# Editing a minibinder against a Sorangium Cip1-like protein

The target is a Cip1-like core domain-containing protein from Sorangium, or possibly one domain of it.

Target sequence: MEIDASTFHSGSSSLHVKPGASGYDWRMLSVPTPGSKFWVRLYVRSSVDIGQSDHNAYFQAMTGSGDPNEGENVEVAEQYCQIVLNMRDDVVLSEGGDFRCGSGGANLPKDQWHCMEAYFDGAQGDVQVYANGTKIIDKTGWKKLDFKTFSFGYLGFHGPARSMWYDDVAVAPERIGCPP

Starting binder sequence: MAPPIIWISFGPNPSEPLPDDPEDREYVEAARSGRRVVRSAEPVVAYSRLPDGTTGVDERIDADGQLEPIRR

The two are predicted to dock like this:
């Protein structure tokens, strides 16, 4: 990880995260949640487009302390050529529109800053995901979990090694929104 | 007791609207003045894949947004 002054959404720098030699790696920053029901907003940039066979997480809501092998994790990830939720290979695809590779929907083109938001309700098992202000996932009654930790950065299982950048990350009990 | 907002900014945010909550507004205003800000009740740490394939805590971000290795 490094502080990168060459690209940023706001101000003068961003967090740059990249793996070792392969795409199978992780480097995740972890913060406590304000409870098991919370909102997140972050700006994210990737050095690659979503690939057909890629599986990379942007961020997770976690029951553990931040180790991906501790407890349960609900990933917001790229998989199956789109943005998905994933928990132990139980996958929720994006709803509405065509948010697939190269489609121009809520797909996150490389080398651009994107605002992502999520709402997690651990008591109800509800998850919402937004890409650039558009709701792309609205799952209810899915996984009821006592979330303790939010993490973001690089978590790759399949696909090319890539750089990820993050800026303006916020976690709150209320929706934060996407300022320009 | 956890803070109501966790906030990580790596530079000034010239376009973010001010929040209604005074505590949250203070962090936005600090970020807009060119400060890196990290607001969290706990240290913001990195969980990373180590060379042996296990997970370790190897870096932290302090309140001024500086990255520091964690000594074990």
């Amino acid at each position: 990880m490094e502080i990168d002054a060459s690209t940023f959404h706001s101000g003068s720098s961003s967090l740059h995260v990249k793996p070792g030699a392969s795409g199978y790696d992780w480097r995740m920053l972890s913060v406590p949640t304000p409870g098991s029901k919370f909102w997140v907003r972050l700006y994210v940039r990737s050095s690659v487009d979503i690939g057909q066979s890629d599986h990379n997480a942007y961020f997770q809501a976690m029951t553990g302390s931040g180790d991906p092998n501790e407890g349960e994790n609900v990933e917001v990830a790229e998989q199956y050529c789109q943005i998905v939720l994933n928990m132990r290979d139980d996958v929720v695809l994006s709803e509405g529109g065509d948010f697939r590779c190269g489609s121009g929907g809520a797909n996150l083109p490389k080398d651009q800053w994107h605002c992502m938001e999520a709402y997690f309700d651990g008591a109800q098992g509800d998850v919402q995901v937004y890409a650039n202000g558009t709701k792309i996932i609205d799952k209810t009654g899915w996984k009821k979990l006592d979330f303790k930790t939010f993490s973001f950065g690089y978590l790759g299982f399949h696909g090319p090694a890539r750089s990820m950048w993050y800026d303006d990350v916020a976690v709150a009990p209320e929706r934060i929104g996407c300022p320009p | 007791m956890a803070p109501p907002i966790i906030w990580i900014s790596f530079g000034p945010n010239p376009s973010e609207p001010l929040p209604d909550d005074p505590e949250d507004r203070e962090y936005v205003e600090a970020a807009r003045s060119g400060r890196r800000v990290v607001r969290s009740a706990e240290p913001v740490v990195a969980y990373s894949r180590l060379p042996d394939g296990t997970t370790g805590v190897d870096e932290r971000i302090d309140a001024d947004g500086q990255l520091e290795p964690i000594r074990r």

All structures and binding effects here are model predictions, not experimental measurements.

## Design 1: E23A

Consider E23A, which removes a negative charge from a binder loop. The starting binder has no reliable placement on the target, so its residues have no assignable contacts. The edit tends to leave predicted binding alone. The placement stays uncertain, and the starting binder remains the working design.

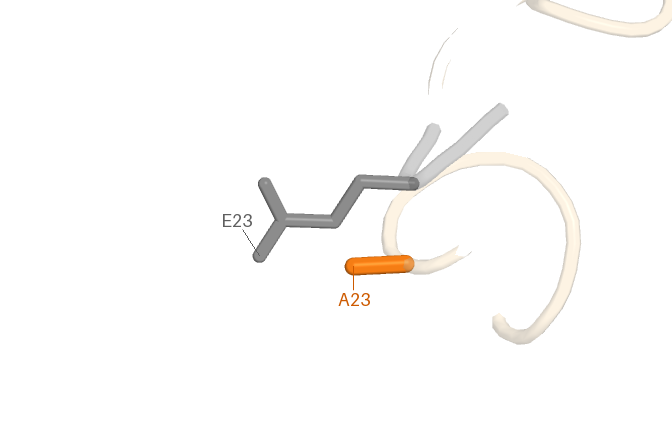
E23A, with the old binder laid onto the new pose and no target residue near enough to draw; close-ups show old side chains in gray, new ones in orange and target residues in blue. The close-ups each come from a single predicted structure, whose polar contacts are dashed; the description keeps to bonds found in a majority of the models.

## Design 2: F10L+I61Y

This pair takes an aromatic ring out of a binder loop and adds one to strand 4. With F10L+I61Y in place, predicted binding is weaker than for the working design. There are no dependable contacts to explain the drop, and both edits are discarded.

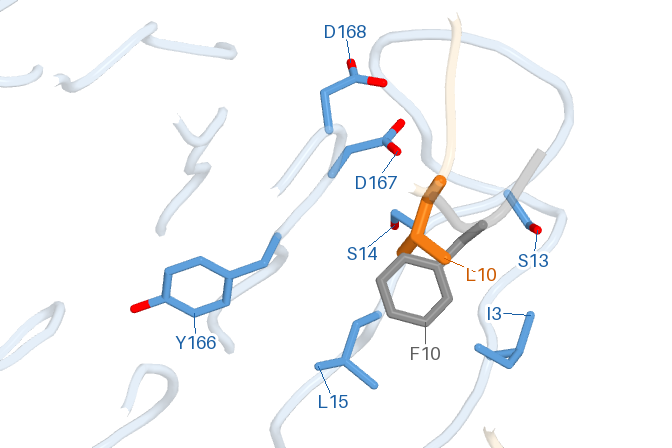
F10L with target I3, S13, S14, L15 and Y166 to D168.

## Design 3: R49G

Here R49G is examined, stripping a long, positive side chain from binder strand 3. Predicted binding is diminished, and arginine stays. The pose is still unresolved, but glycine is a poor strand former, so a floppier strand is one possible cause.

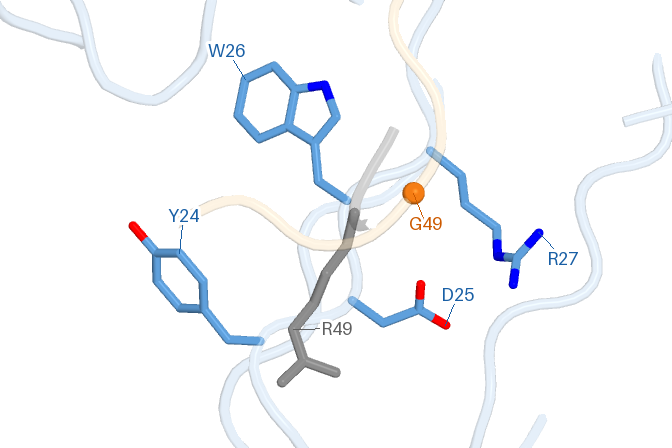
R49G with target Y24, D25, W26 and R27.

## Design 4: F10L+S48Q

The loop leucine returns, now with a longer polar side chain in binder strand 3. If F10L+S48Q is made, the binder is expected to bind about equally well. No clear pose emerges, and neither edit is kept. The contrast with design 2 hints that I61Y was the liability there, although S48Q could be masking a cost of F10L.

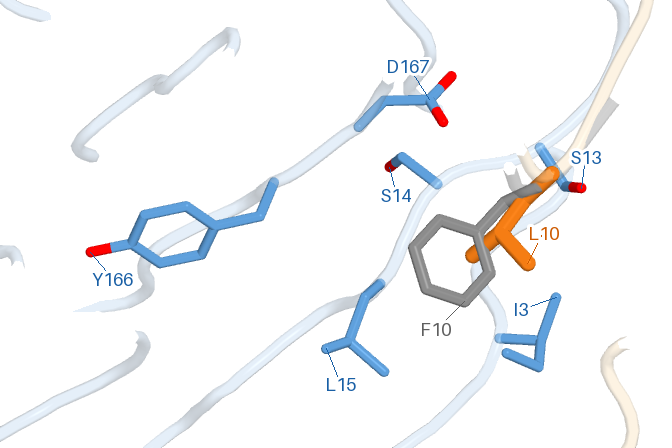
F10L with target I3, S13, S14, L15, Y166 and D167.

## Design 5: P4F+Y47R

Consider P4F+Y47R, which replaces a proline near the binder's N-terminus and trades a strand 3 aromatic for a positive charge. The pair tends to worsen predicted binding and is dropped. Without a trustworthy pose, the cause stays open.

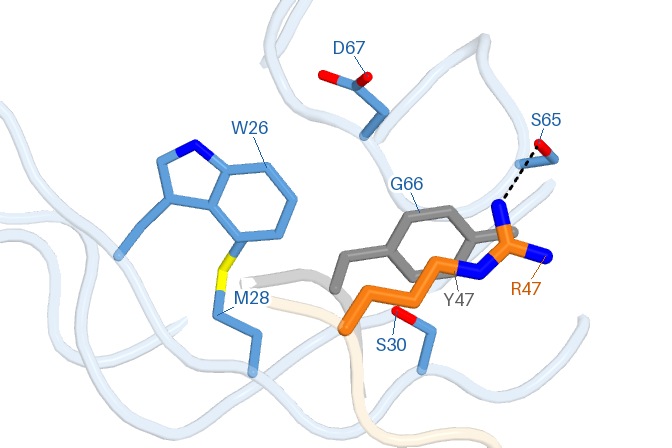
Y47R with target W26, M28, S30 and S65 to D67.

## Design 6: P12A+E16D+P17A+Y47P

These edits remove two prolines and shorten an acid in a binder loop, and put a proline into strand 3. With all four in place, modelled binding is weaker than for the working design, so none is kept. The binder still has no settled position. Proline lacks the backbone NH used in strand pairing, making Y47P a suspect, though an unproven one.

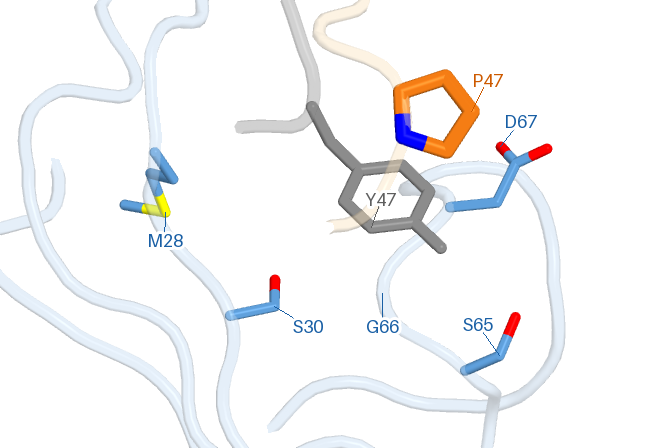
Y47P with target M28, S30 and S65 to D67.

## Design 7: P17A+V45L

Here P17A+V45L is examined, loosening a binder loop and lengthening a hydrophobic side chain in strand 3. Predicted binding is essentially unaffected, and the working design stands. A pose does emerge, however. Binder L45 hydrogen-bonds backbone to backbone with target S30, as paired strands do, while A17 makes no lasting contact.

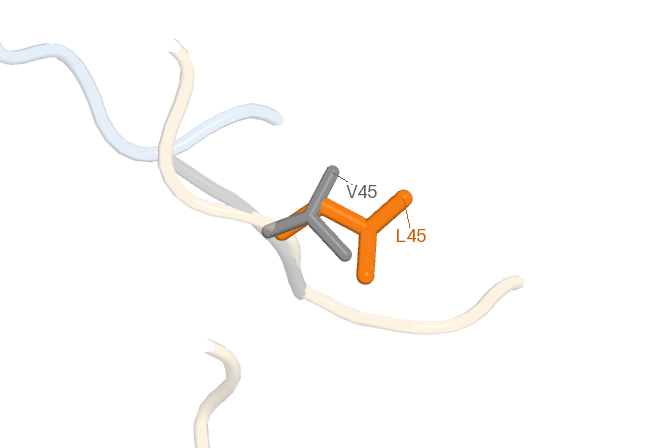
V45L, with no target residue close enough to draw.

## Design 8: W7R+P17A+Y47F+R49H

This set puts a charge in binder strand 1, removes a loop proline, and in strand 3 deletes a hydroxyl and swaps arginine for histidine. If these edits are made, the binder is predicted to bind worse. It has no dependable pose to show which edit matters, and all are discarded.

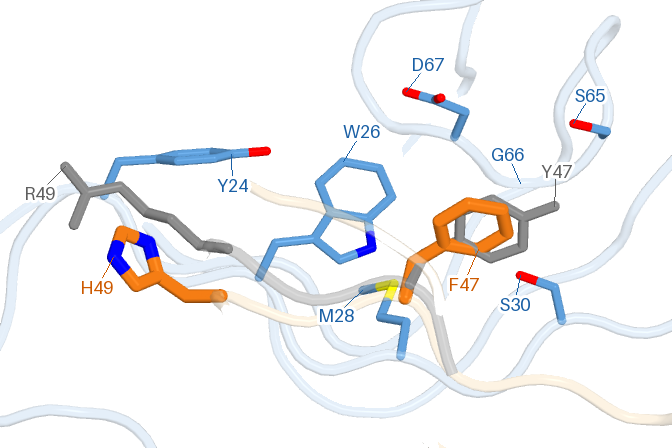
Y47F and R49H with target Y24, W26, M28, S30 and S65 to D67.

## Design 9: S48D

Consider S48D, which puts an acid in binder strand 3. It tends to leave predicted binding unchanged and is not kept. D48 does settle against target R27, but the contact is simple packing, so the opposite charges apparently earn little.

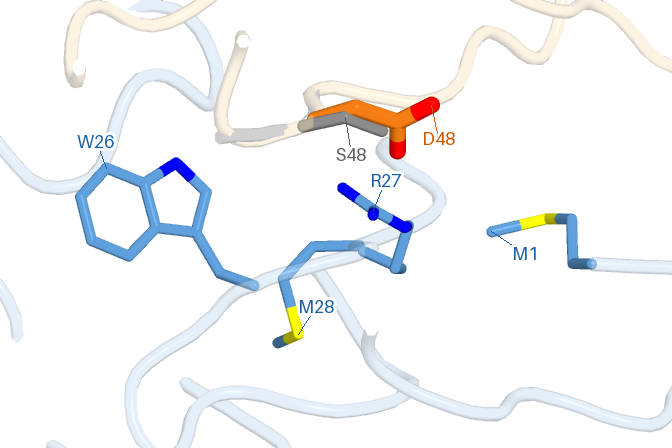
S48D with target M1, W26, R27 and M28.

## Design 10: E16Q+R36K

One binder loop loses a negative charge, and another swaps between positive side chains. With E16Q+R36K in place, predicted binding is about the same as for the working design. Docking remains uncertain, and neither edit goes forward.

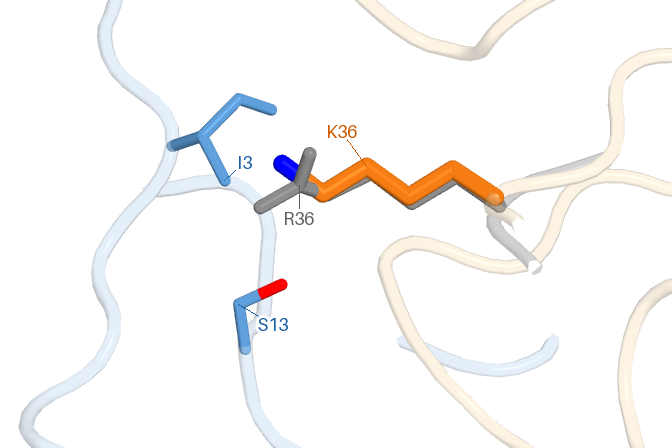
R36K with target I3 and S13.

## Design 11: E59K

Here E59K is examined, reversing a charge in binder strand 4. Modelled binding is unaffected, and the pose stays unresolved. The charge here seems to matter little in this background, and glutamate is retained.

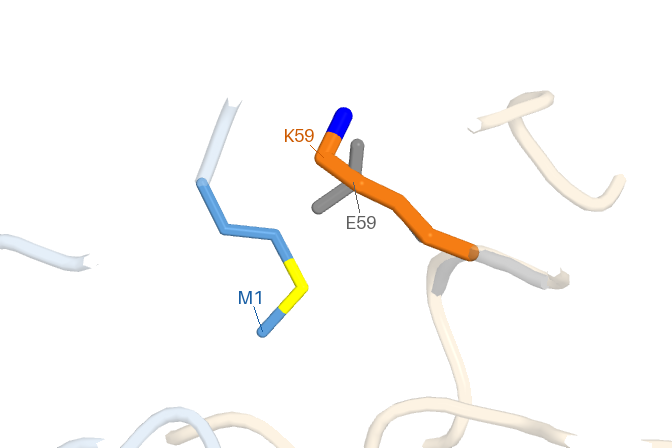
E59K with target M1.

## Design 12: W7Y

Binder strand 1 trades a bulky tryptophan, with no assignable partner, for a smaller aromatic. If W7Y is made, the binder is predicted to bind better, and this becomes the working design.

The binder now has a defined pose, with Y7 resting against target A170. Tyrosine may fit beside that target strand more easily than tryptophan, letting the neighboring binder backbone pair with it.

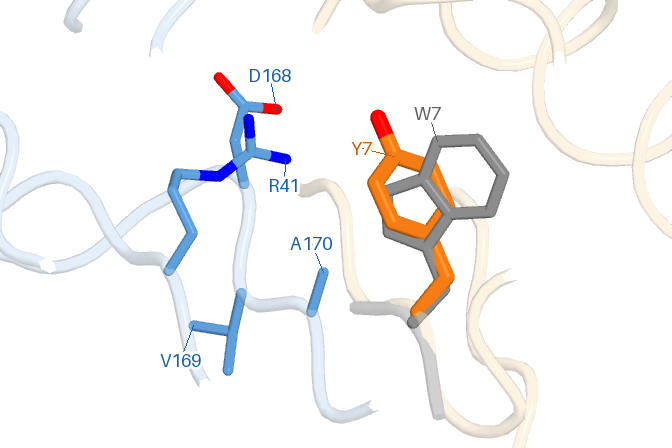
W7Y with target R41, D168, V169 and A170.

## Design 13: A46I+Y47W

Consider A46I+Y47W, which enlarges two neighbors in binder strand 3. A46 touches target M1. Y47 pairs its backbone with target M28 and lies against S30, S65, G66 and D67.

The edits tend to worsen predicted binding and are dropped. The pose becomes unreliable, perhaps because one or both larger side chains crowd a close fit.

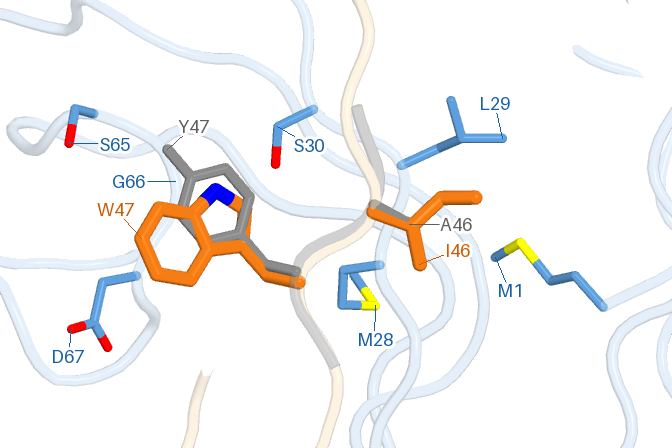
Y47W and A46I with target M1, M28 to S30 and S65 to D67.

## Design 14: Y47K

This time binder Y47 changes alone, giving up the ring that lies against target S30 and the S65 to D67 loop. With Y47K in place, predicted binding is far weaker than for the working design, so tyrosine stays.

The defined pose disappears. A flexible, charged chain probably cannot replace the flat ring, even with acidic target D67 nearby. Arginine, proline, phenylalanine and tryptophan here also appeared in weaker designs, suggesting a specific need for tyrosine, although each came with other edits.

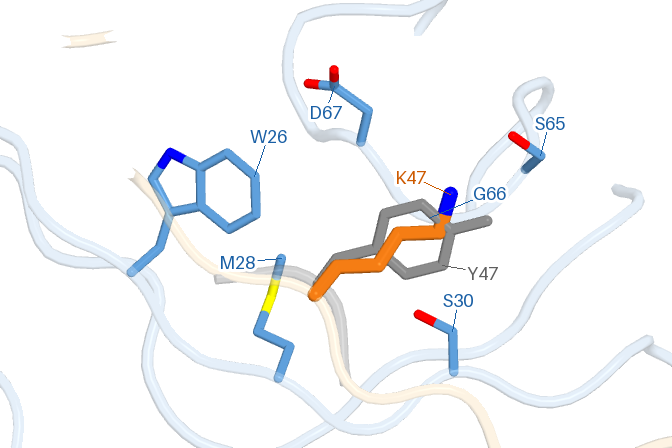
Y47K with target W26, M28, S30 and S65 to D67.

## Design 15: I8L+F10Y

Here I8L+F10Y is examined. Binder I8, in strand 1, contacts target F152 and pairs its backbone with D168 and V169. Binder F10 nestles among target I3, S14, L15 and D167, with backbone hydrogen bonds to S13 and D167.

Predicted binding is greatly diminished, and neither edit survives. The binder loses its clear placement. Leucine favors strands less than isoleucine does, and tyrosine's hydroxyl may not fit the site F10 occupies. Either could be responsible.

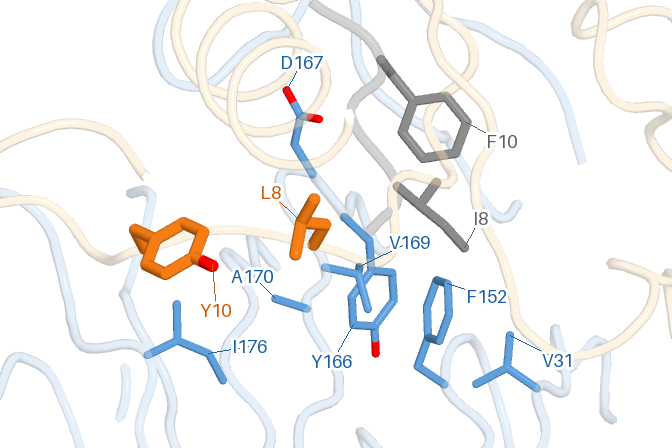
F10Y and I8L, laid onto the earlier design's pose, with target V31, F152, Y166, D167, V169, A170 and I176.

## Design 16: P43Y+T55V+E59Y+L67E

Binder P43 grazes target S30, and binder E59 grazes target M1. Binder T55, in strand 4, hydrogen-bonds to target W26 and D67, while binder L67, in strand 5, sits against target M1, E2 and I3. If all four edits are made, the binder is expected to bind far worse, so the set is rejected.

No convincing pose remains. Valine lacks threonine's hydrogen-bonding hydroxyl, and L67E brings an acid toward target E2 and two hydrophobic residues. Both are plausible causes, but neither is tested alone.

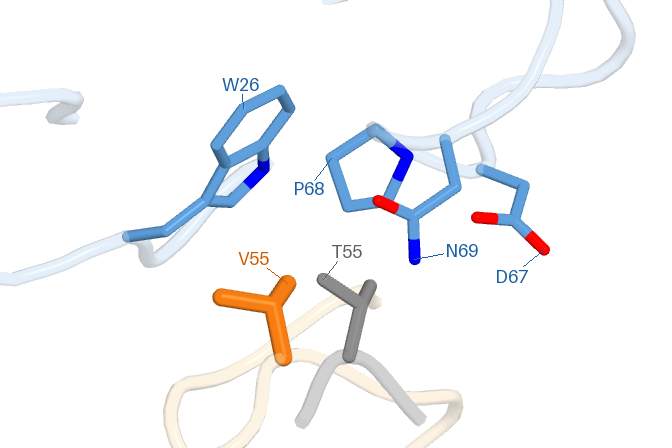
T55V with target W26, D67, P68 and N69.

## Design 17: P14D+E23A+A41P+I70V

Consider P14D+E23A+A41P+I70V, all in binder loops. P14 brushes target S10, A41 brushes target P32, and E23 and I70 have no persistent target contact. Together the edits tend to improve predicted binding, and all four enter the working design.

Binder P41 now sits firmly against target P32, while D14, A23 and V70 make no lasting contact. Elsewhere, binder P4 reaches target A170, and binder E59 hydrogen-bonds to the backbone of target M1. Proline may add nonpolar surface and stiffen its loop, but its contribution is not isolated.

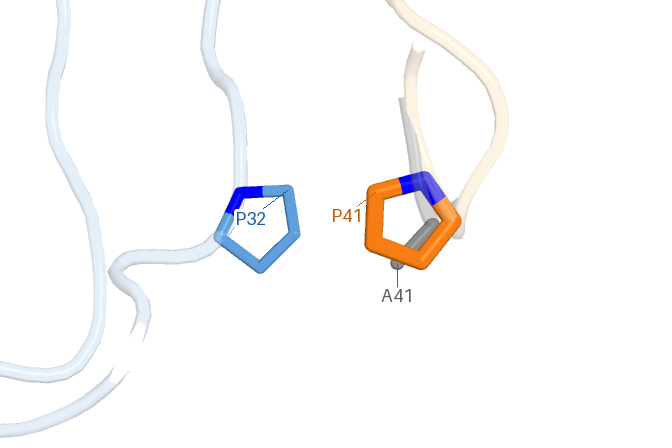
A41P with target P32.

## Design 18: V45L+I61L

Binder V45, in strand 3, pairs its backbone with target S30, and binder I61, in strand 4, leans on target L29. With V45L+I61L in place, predicted binding is far stronger than for the working design, and both are kept.

The contacts do not explain the gain. L45 keeps the same backbone bond, L61 only skims target L29, and binder E59 loses its bond to target M1. Better packing within the binder is possible. V45L accompanied no gain in design 7, but the background differed, so neither edit can take sole credit.

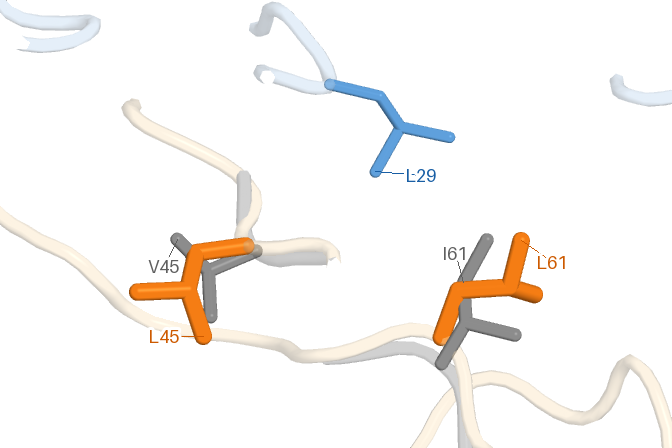
V45L and I61L with target L29.

## The final binder

The best design overall is design 18, carrying W7Y+P14D+E23A+A41P+V45L+I61L+I70V. It is predicted to bind far better than the start, with a confidently modelled interface.

Final sequence: MAPPIIYISFGPNDSEPLPDDPADREYVEAARSGRRVVRSPEPVLAYSRLPDGTTGVDERLDADGQLEPVRR

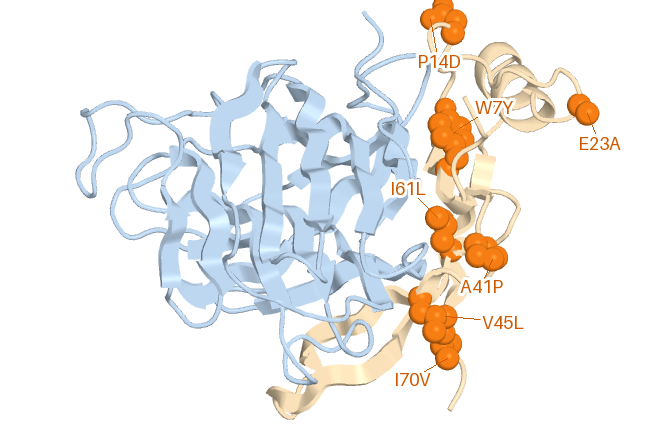
The whole final complex, with the target pale blue, the binder pale orange and side chains that differ from the start as orange spheres.

## What this target wants

The predictions favor a binder that pairs with two target strands. Binder I5, I6 and I8 make backbone bonds along target D168 to V171, while binder L45, Y47 and R49 do so with target S30, M28 and W26. Proline and glycine look like poor choices at these positions.

The clearest side-chain preferences are tyrosine at binder 47, tyrosine over tryptophan at 7, and arginine over glycine at 49, where it ends up against target Y24 to W26. Y7 has no steady contact in the final model, so its benefit may be indirect.

Grouped edits support keeping hydrophobic I8, F10 and L67, the hydroxyl of T55, proline at 41, and leucines at 45 and 61. The final model also uses binder S9 and N13 to hydrogen-bond with target D168, and binder E16 for a salt bridge with target R41.

The predictions argue most directly against lysine at binder 47. They also counsel caution with extra bulk at 46 and 47, an acid at 67, and even conservative-looking swaps at 8 and 10.